Designing a nanobody against a NIPSNAP protein

The target is a NIPSNAP protein from Alphaproteobacteria.

Target sequence: MPQIIEILLYKLTPGTGGAFFETMQSISVPLHKQNGIDVVWHGQSMHDPDGYGLIRAFADMPALEAAQSALYASEAWRAGPREAIVSRIVTATRIVIPMNADAVNGLRKQGYYAHSAGS

Starting nanobody, numbered sequentially rather than by an antibody scheme: DVQLVESGGGLVQPGGSLRLSCAASGRTLALIIMGWFRQAPGKEREFIGAINVGSGTTYYALSEKGRFTISRDNSKNTLYLQMNSLRPEDTAVYYCAAGVFSSTEAEAYDYWGQGTLVTVSS

Here is the predicted structure of the unmutated complex.
Amino acid sequence: MPQIIEILLYKLTPGTGGAFFETMQSISVPLHKQNGIDVVWHGQSMHDPDGYGLIRAFADMPALEAAQSALYASEAWRAGPREAIVSRIVTATRIVIPMNADAVNGLRKQGYYAHSAGS
Amino acid sequence: DVQLVESGGGLVQPGGSLRLSCAASGRTLALIIMGWFRQAPGKEREFIGAINVGSGTTYYALSEKGRFTISRDNSKNTLYLQMNSLRPEDTAVYYCAAGVFSSTEAEAYDYWGQGTLVTVSS
Repeated sequence: MPQIIEILLYKLTPGTGGAFFETMQSISVPLHKQNGIDVVWHGQSMHDPDGYGLIRAFADMPALEAAQSALYASEAWRAGPREAIVSRIVTATRIVIPMNADAVNGLRKQGYYAHSAGS
Repeated sequence: DVQLVESGGGLVQPGGSLRLSCAASGRTLALIIMGWFRQAPGKEREFIGAINVGSGTTYYALSEKGRFTISRDNSKNTLYLQMNSLRPEDTAVYYCAAGVFSSTEAEAYDYWGQGTLVTVSS
């Protein structure tokens, strides 16, 4: 069966990429999983520590809309990571494309990337 | 930060039309969705409709289809609500809202305007 993925690209407030990754890894991604949302990949861009990517998978557009609406309206999101995430996003761009399960699994096998602080 | 300022509310006769505006300023490139809600006295806030900022795709509550139209002027970061065939039950405070995540649920919107009152006198 066909699946879809959403690819999000954020530009973050300068200097906040590491903190954004920590919030994503420790709070936001676990919350996505608790809400049944498949986070395929997330991380800082290798070329820009304040460039950020997020890939999520869904069965179709109605499933994407329902799941994201429920997550972002939830108290766990609003009282948890929302402020730390929303306040740091300067620009957001997204595309949604079809992708089969094997390709999604290939993306999932890649590790996430975070820049070393103080390098 | 994002600021939303509604305008265009007022008194209108039943059967009339009114166009509301919502000017967005600040970090507007972070926004994914903009939408309209309303709240009548003693009622809960009600979703009217929304527009995806990038694609221009619009979403409407079923109860408002056919009379209300949402549009956006990208060059001015301004959202519009065209309301036709107005009825006394459309009397409410109308709110512009925007978010960095797509939703029809009010709780998912990150920024809100002050509201503009629309009164439809019978």

Every structure and binding verdict here comes from computation, not from experiment.

Q: Would a candidate with S102F, in the binder's CDR3, outcompete the starting design for the target?

A: Plausibly not; they look evenly matched in the prediction. Ser102 only grazes target Gln68, Ser69 and Arg94, whereas Phe102 rests against target Glu65. Binder Tyr59 also reaches Glu65, but binder Ser103 loses its hydrogen bond to Ser69, so gains and losses may cancel. The starting design remains the running best.

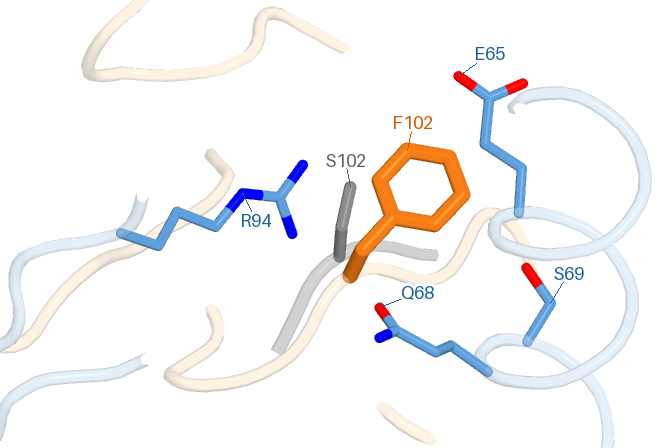
S102F near target Glu65, Gln68, Ser69 and Arg94, with the old side chain gray, the new one orange and target residues blue. Only one of the repeated predictions is pictured each time, with dashes for its possible hydrogen bonds; only those that persist from model to model count as bonds in the text.

Q: Are I32L in CDR1 and V100L in CDR3 together harmful or helpful to the complex?

A: Helpful, as modelled. Ile32 touches only target Ala92, while Leu32 lies along strand residues Ala92, Thr93 and Arg94. Leu100 brushes more of the target than valine does, and binder Asn52 gains a hydrogen bond to Arg94. Leucine branches farther from the backbone and may fit better, though neither replacement can be credited alone. Both are carried forward.

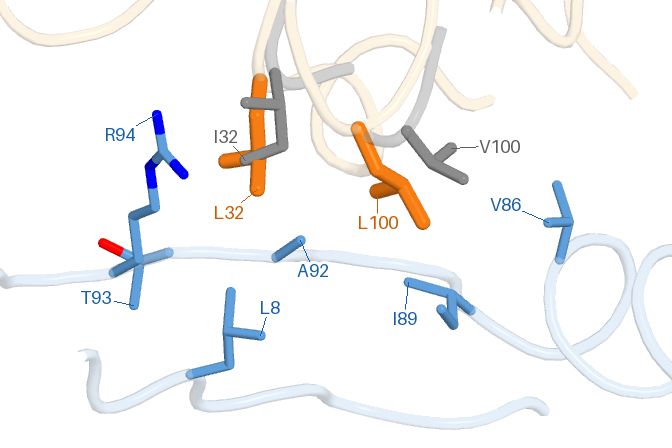
I32L and V100L near target Val86, Ile89, Ala92, Thr93 and Arg94.

Q: What is the expected binding outcome of R27H with L29Q, both in CDR1?

A: Probably diminished binding. Arg27 hydrogen-bonds to the backbone of target Ile89, which the shorter histidine hardly reaches. Gln29 keeps leucine's contact with target Thr91 and its backbone bond to Ala92. The lost bond or the added polarity at 29 could be responsible.

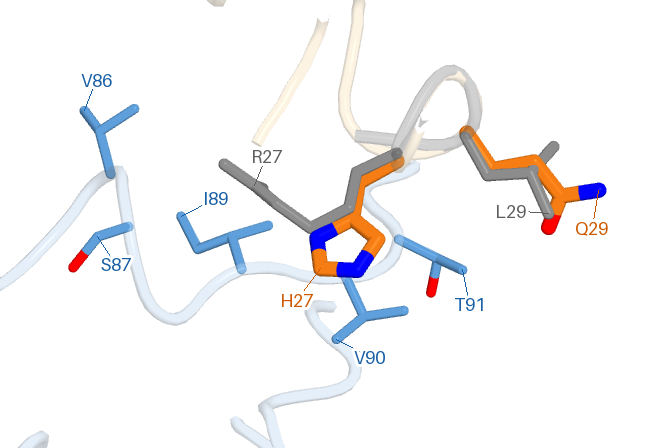
R27H and L29Q near target Ile89, Val90 and Thr91.

Q: Would a candidate with L29S and L32I outcompete the running best?

A: No, it is predicted to lose heavily. Ser29 bonds to the backbone of target Val90 but gives up the backbone pairing with Ala92. Ile32 merely skims Ala92, and binder Asn52 lets go of target Arg94. Together the replacements seem to loosen the hold on the strand.

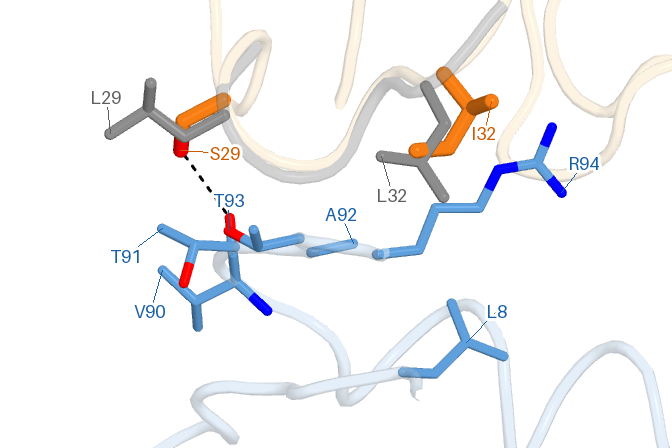
L29S and L32I beside the target strand from Val90 to Arg94.

Q: Is N52D, in CDR2, harmful or helpful to the complex?

A: Helpful, by prediction. Asparagine's hydrogen bond to target Arg94 becomes a salt bridge. Aspartate is nearly the same shape but negatively charged, so attraction to the positive arginine is the likely reason. This candidate becomes the running best.

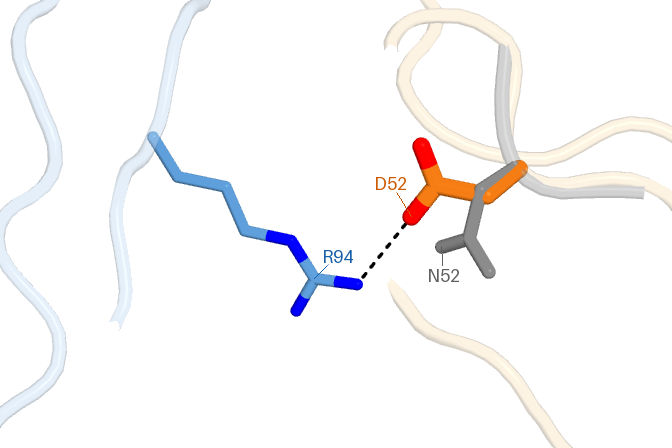
N52D beside target Arg94.

Q: What is the expected binding outcome of E107V with A108S, in CDR3?

A: Probably weaker binding. Val107 still meets target Ala73 and Arg78, but offers the arginine no negative charge. Ser108 stays against target Tyr72 and trades packing on Ala73 for a hydrogen bond to its backbone, while binder Tyr111 leaves target Val86. The new bond apparently cannot repay the losses.

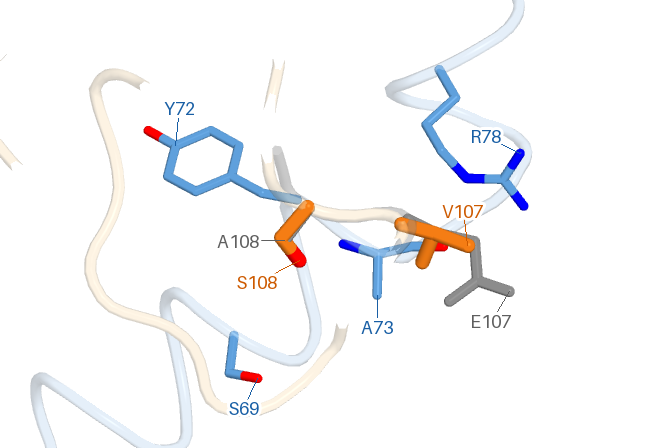
E107V and A108S near target Tyr72, Ala73 and Arg78.

Q: Would A30S, in CDR1, let the binder outcompete the running best?

A: Plausibly not; the two are computed to be about level. Like alanine, serine sits against target Ile89 and keeps the backbone bond to Val90, suggesting that either small side chain fits. Ala30 stays.

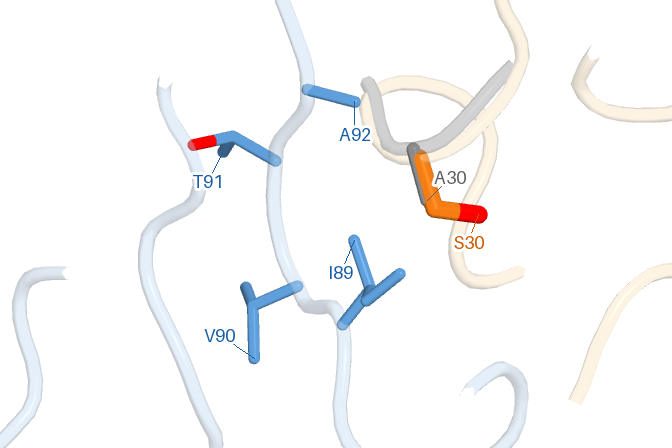
A30S near target Ile89, Val90, Thr91 and Ala92.

Q: Does D110E, in CDR3, harm or help the complex?

A: It is predicted to harm it. Glutamate keeps aspartate's charge and its contact with target Val86, and also reaches target Arg82. The contacts do not explain the decline.

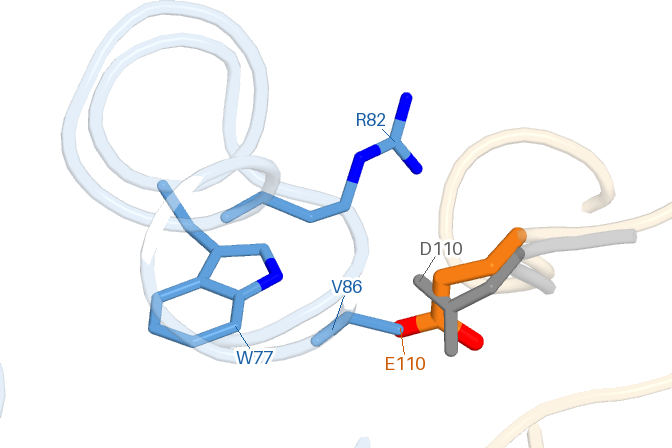
D110E near target Trp77, Arg82 and Val86.

Q: What binding outcome is expected from L32F in CDR1 with F101Y in CDR3?

A: Probably greatly diminished binding. Phe32 has no stable contact where leucine lines the strand, and binder Ala30 loses target Ile89 and Val90. Tyr101 keeps target Gln68 and Tyr72 and adds a hydrogen bond to Arg56, which seems too little to offset the disturbance in CDR1.

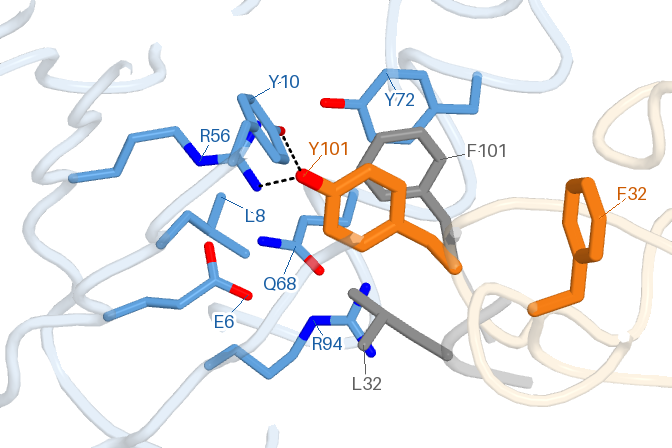
L32F and F101Y near target Arg56, Gln68, Tyr72 and Arg94.

Q: Would S102F, made on the present running best, outcompete it?

A: Yes, the prediction is that it would. Ser102 only brushes target Ser69, while the larger ring lies against Glu65 on the target helix, and binder Phe101 gains target Leu8. This packing apparently outweighs the loss of binder Asp52's salt bridge and of Leu32's contact with target Thr93. The replacement is kept. It was neutral in the starting design, so its value seems to depend on the surrounding sequence.

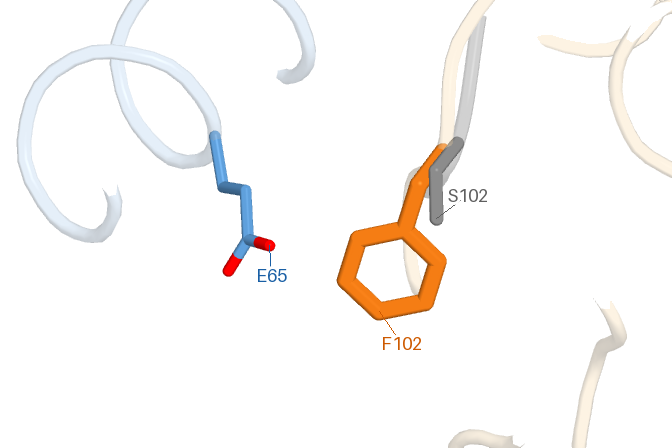
S102F beside target Glu65.

Q: Is L29H with E107L harmful or helpful?

A: Harmful, as computed. His29 preserves the contacts with target Thr91 and Ala92, Leu107 preserves those with target Ala73 and Arg78, and binder Asp52 regains its salt bridge. Contacts alone give no explanation, though once again a negative charge beside Arg78 is removed.

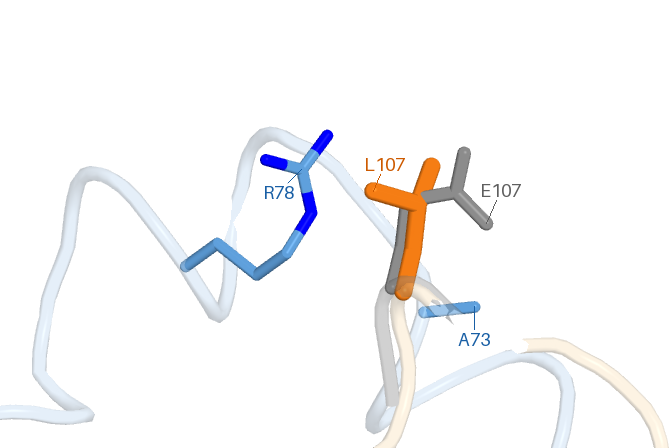
E107L near target Ala73 and Arg78.

Q: What is the expected binding outcome of F101Y alone?

A: Probably reduced binding. Phe101 nestles among target Leu8, Arg56, Gln68 and Tyr72, but tyrosine retains only Tyr72. The added hydroxyl may be hard to accommodate here, and the return of binder Asp52's salt bridge does not compensate.

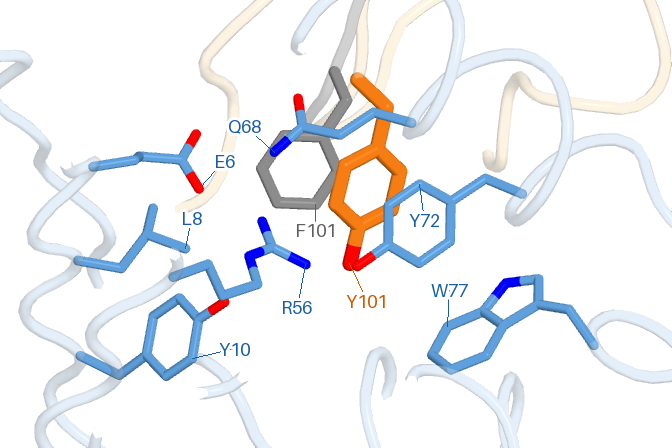
F101Y near target Leu8, Arg56, Gln68 and Tyr72.

Q: Would the CDR3 candidate L100Y outcompete the running best?

A: No, it is expected to lose by a wide margin. Leu100 lightly touches target Ile89, Ala92 and Arg94, whereas tyrosine presses on Val86. Despite some gains elsewhere, binder Leu32 loses target Arg94, and binder Phe101 loses target Leu8 and Gln68. The bulky ring may be displacing its neighbours.

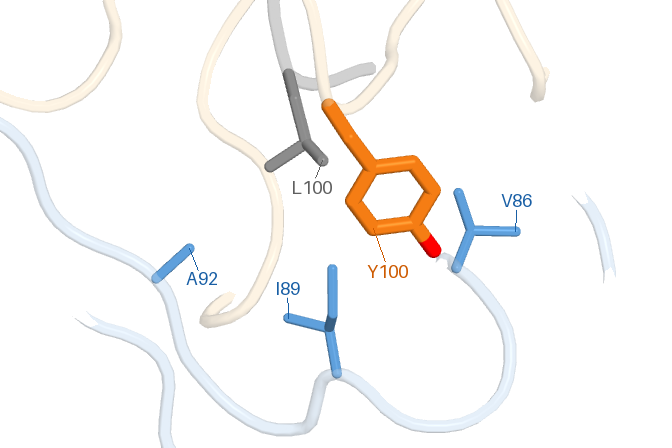
L100Y near target Val86, Ile89 and Ala92.

Q: Are L29Y and L32F together harmful or helpful?

A: Very harmful, in the model. Tyr29 stays on target Thr91 but loses the backbone bond to Ala92, and Phe32 finds no lasting partner. Binder Arg27 makes new bonds to the backbone of target Val86 and Ser87 while binder Ala30 leaves target Ile89, suggesting that CDR1 sits differently.

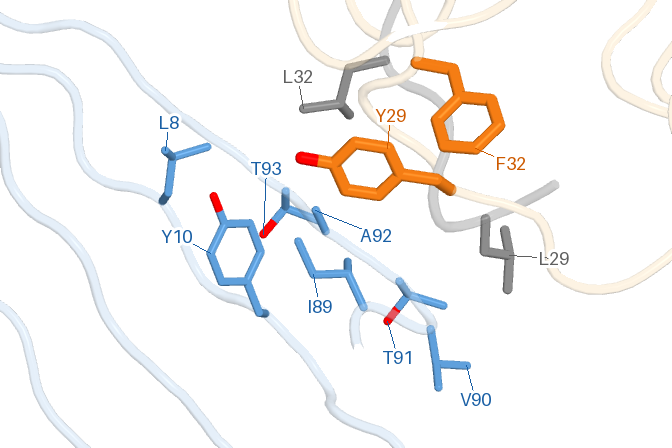
L29Y and L32F near target Leu8, Ile89, Thr91 and Ala92.

Q: What is the expected binding outcome of L32F by itself?

A: Probably much weaker binding. Leucine's contacts with target Ala92 and Arg94 vanish, and the binder shifts on the target. Binder Leu29 loses target Thr91 and Ala92, although binder Leu31 and Leu100 find new contacts. This replacement alone is enough for a large loss, plausibly because the rigid ring fits poorly in leucine's place.

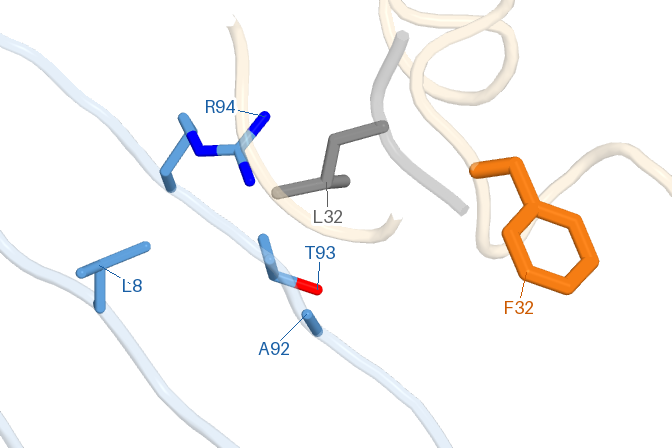
L32F near target Leu8, Ala92, Thr93 and Arg94.

Q: Would L29Q combined with L32F outcompete the running best?

A: No, it is predicted to fall far behind. Gln29 keeps leucine's contacts, and this time Phe32 does settle against target Leu8, Ala92, Thr93 and Arg94. However, binder Ala30 loses its backbone bond to target Val90, and binder Phe101 loses Leu8. Even when the ring finds room, it seems to do so at its neighbours' expense.

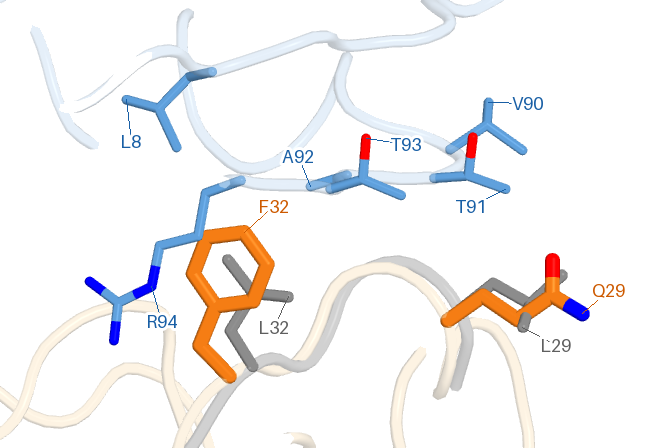
L29Q and L32F near target Leu8 and the strand from Val90 to Arg94.

Q: Is F102N harmful or helpful to the complex?

A: Harmful, by prediction. Asparagine gives up target Glu65 and scarcely reaches Ser69, while binder Phe101 loses target Leu8 and binder Asp52 recovers its salt bridge. This largely reverses the trade made by S102F, supporting the idea that the ring's packing is worth more here.

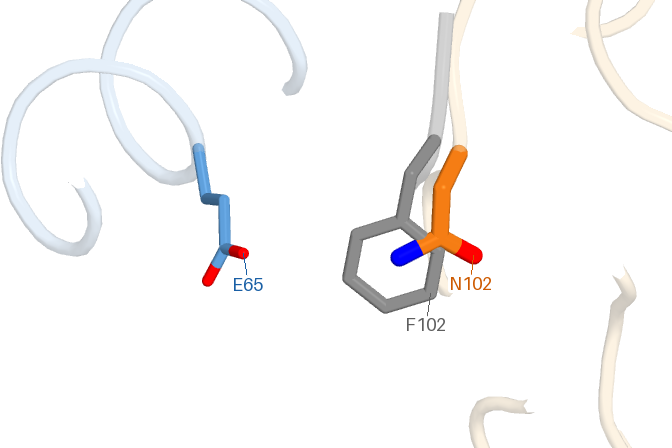
F102N beside target Glu65.

The best design overall carries I32L, N52D, V100L and S102F. It is predicted to bind far better than the start, and its interface is modelled with confidence.

Final sequence: DVQLVESGGGLVQPGGSLRLSCAASGRTLALLIMGWFRQAPGKEREFIGAIDVGSGTTYYALSEKGRFTISRDNSKNTLYLQMNSLRPEDTAVYYCAAGLFFSTEAEAYDYWGQGTLVTVSS

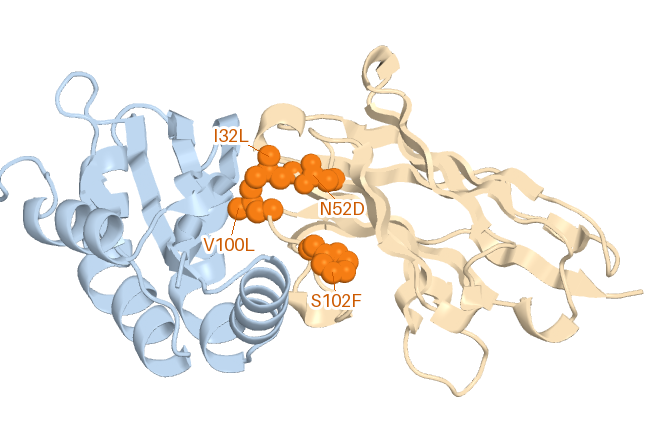
The final complex, with the target pale blue, the binder pale orange and the side chains that differ from the start as orange spheres.

The predictions favor a binder that holds the target's strand with CDR1 and its helices with CDR3. In CDR1, Arg27 bonds to the backbone of target Ile89, while Leu29 and a small residue at 30, alanine or serine, pair backbone to backbone with target Ala92 and Val90. Leucine is favored at binder positions 32 and 100, which improve the design as a pair. Aspartate at 52 helps near target Arg94 when introduced, although its salt bridge is absent from the final model.

In CDR3, the predictions favor phenylalanine at 101, among target Leu8, Arg56, Gln68 and Tyr72, and at 102, against target Glu65, once the other replacements are present. They also favor keeping binder Glu107 by target Arg78 and binder Ala108 by target Tyr72, though neither is tested alone, and aspartate rather than glutamate at 110.

The changes to avoid are, above all, phenylalanine at 32 and tyrosine at 100, followed by tyrosine at 101 and asparagine at 102. Every candidate that breaks a backbone-to-backbone bond between CDR1 and the strand is predicted to bind far worse, whatever contacts it gains elsewhere.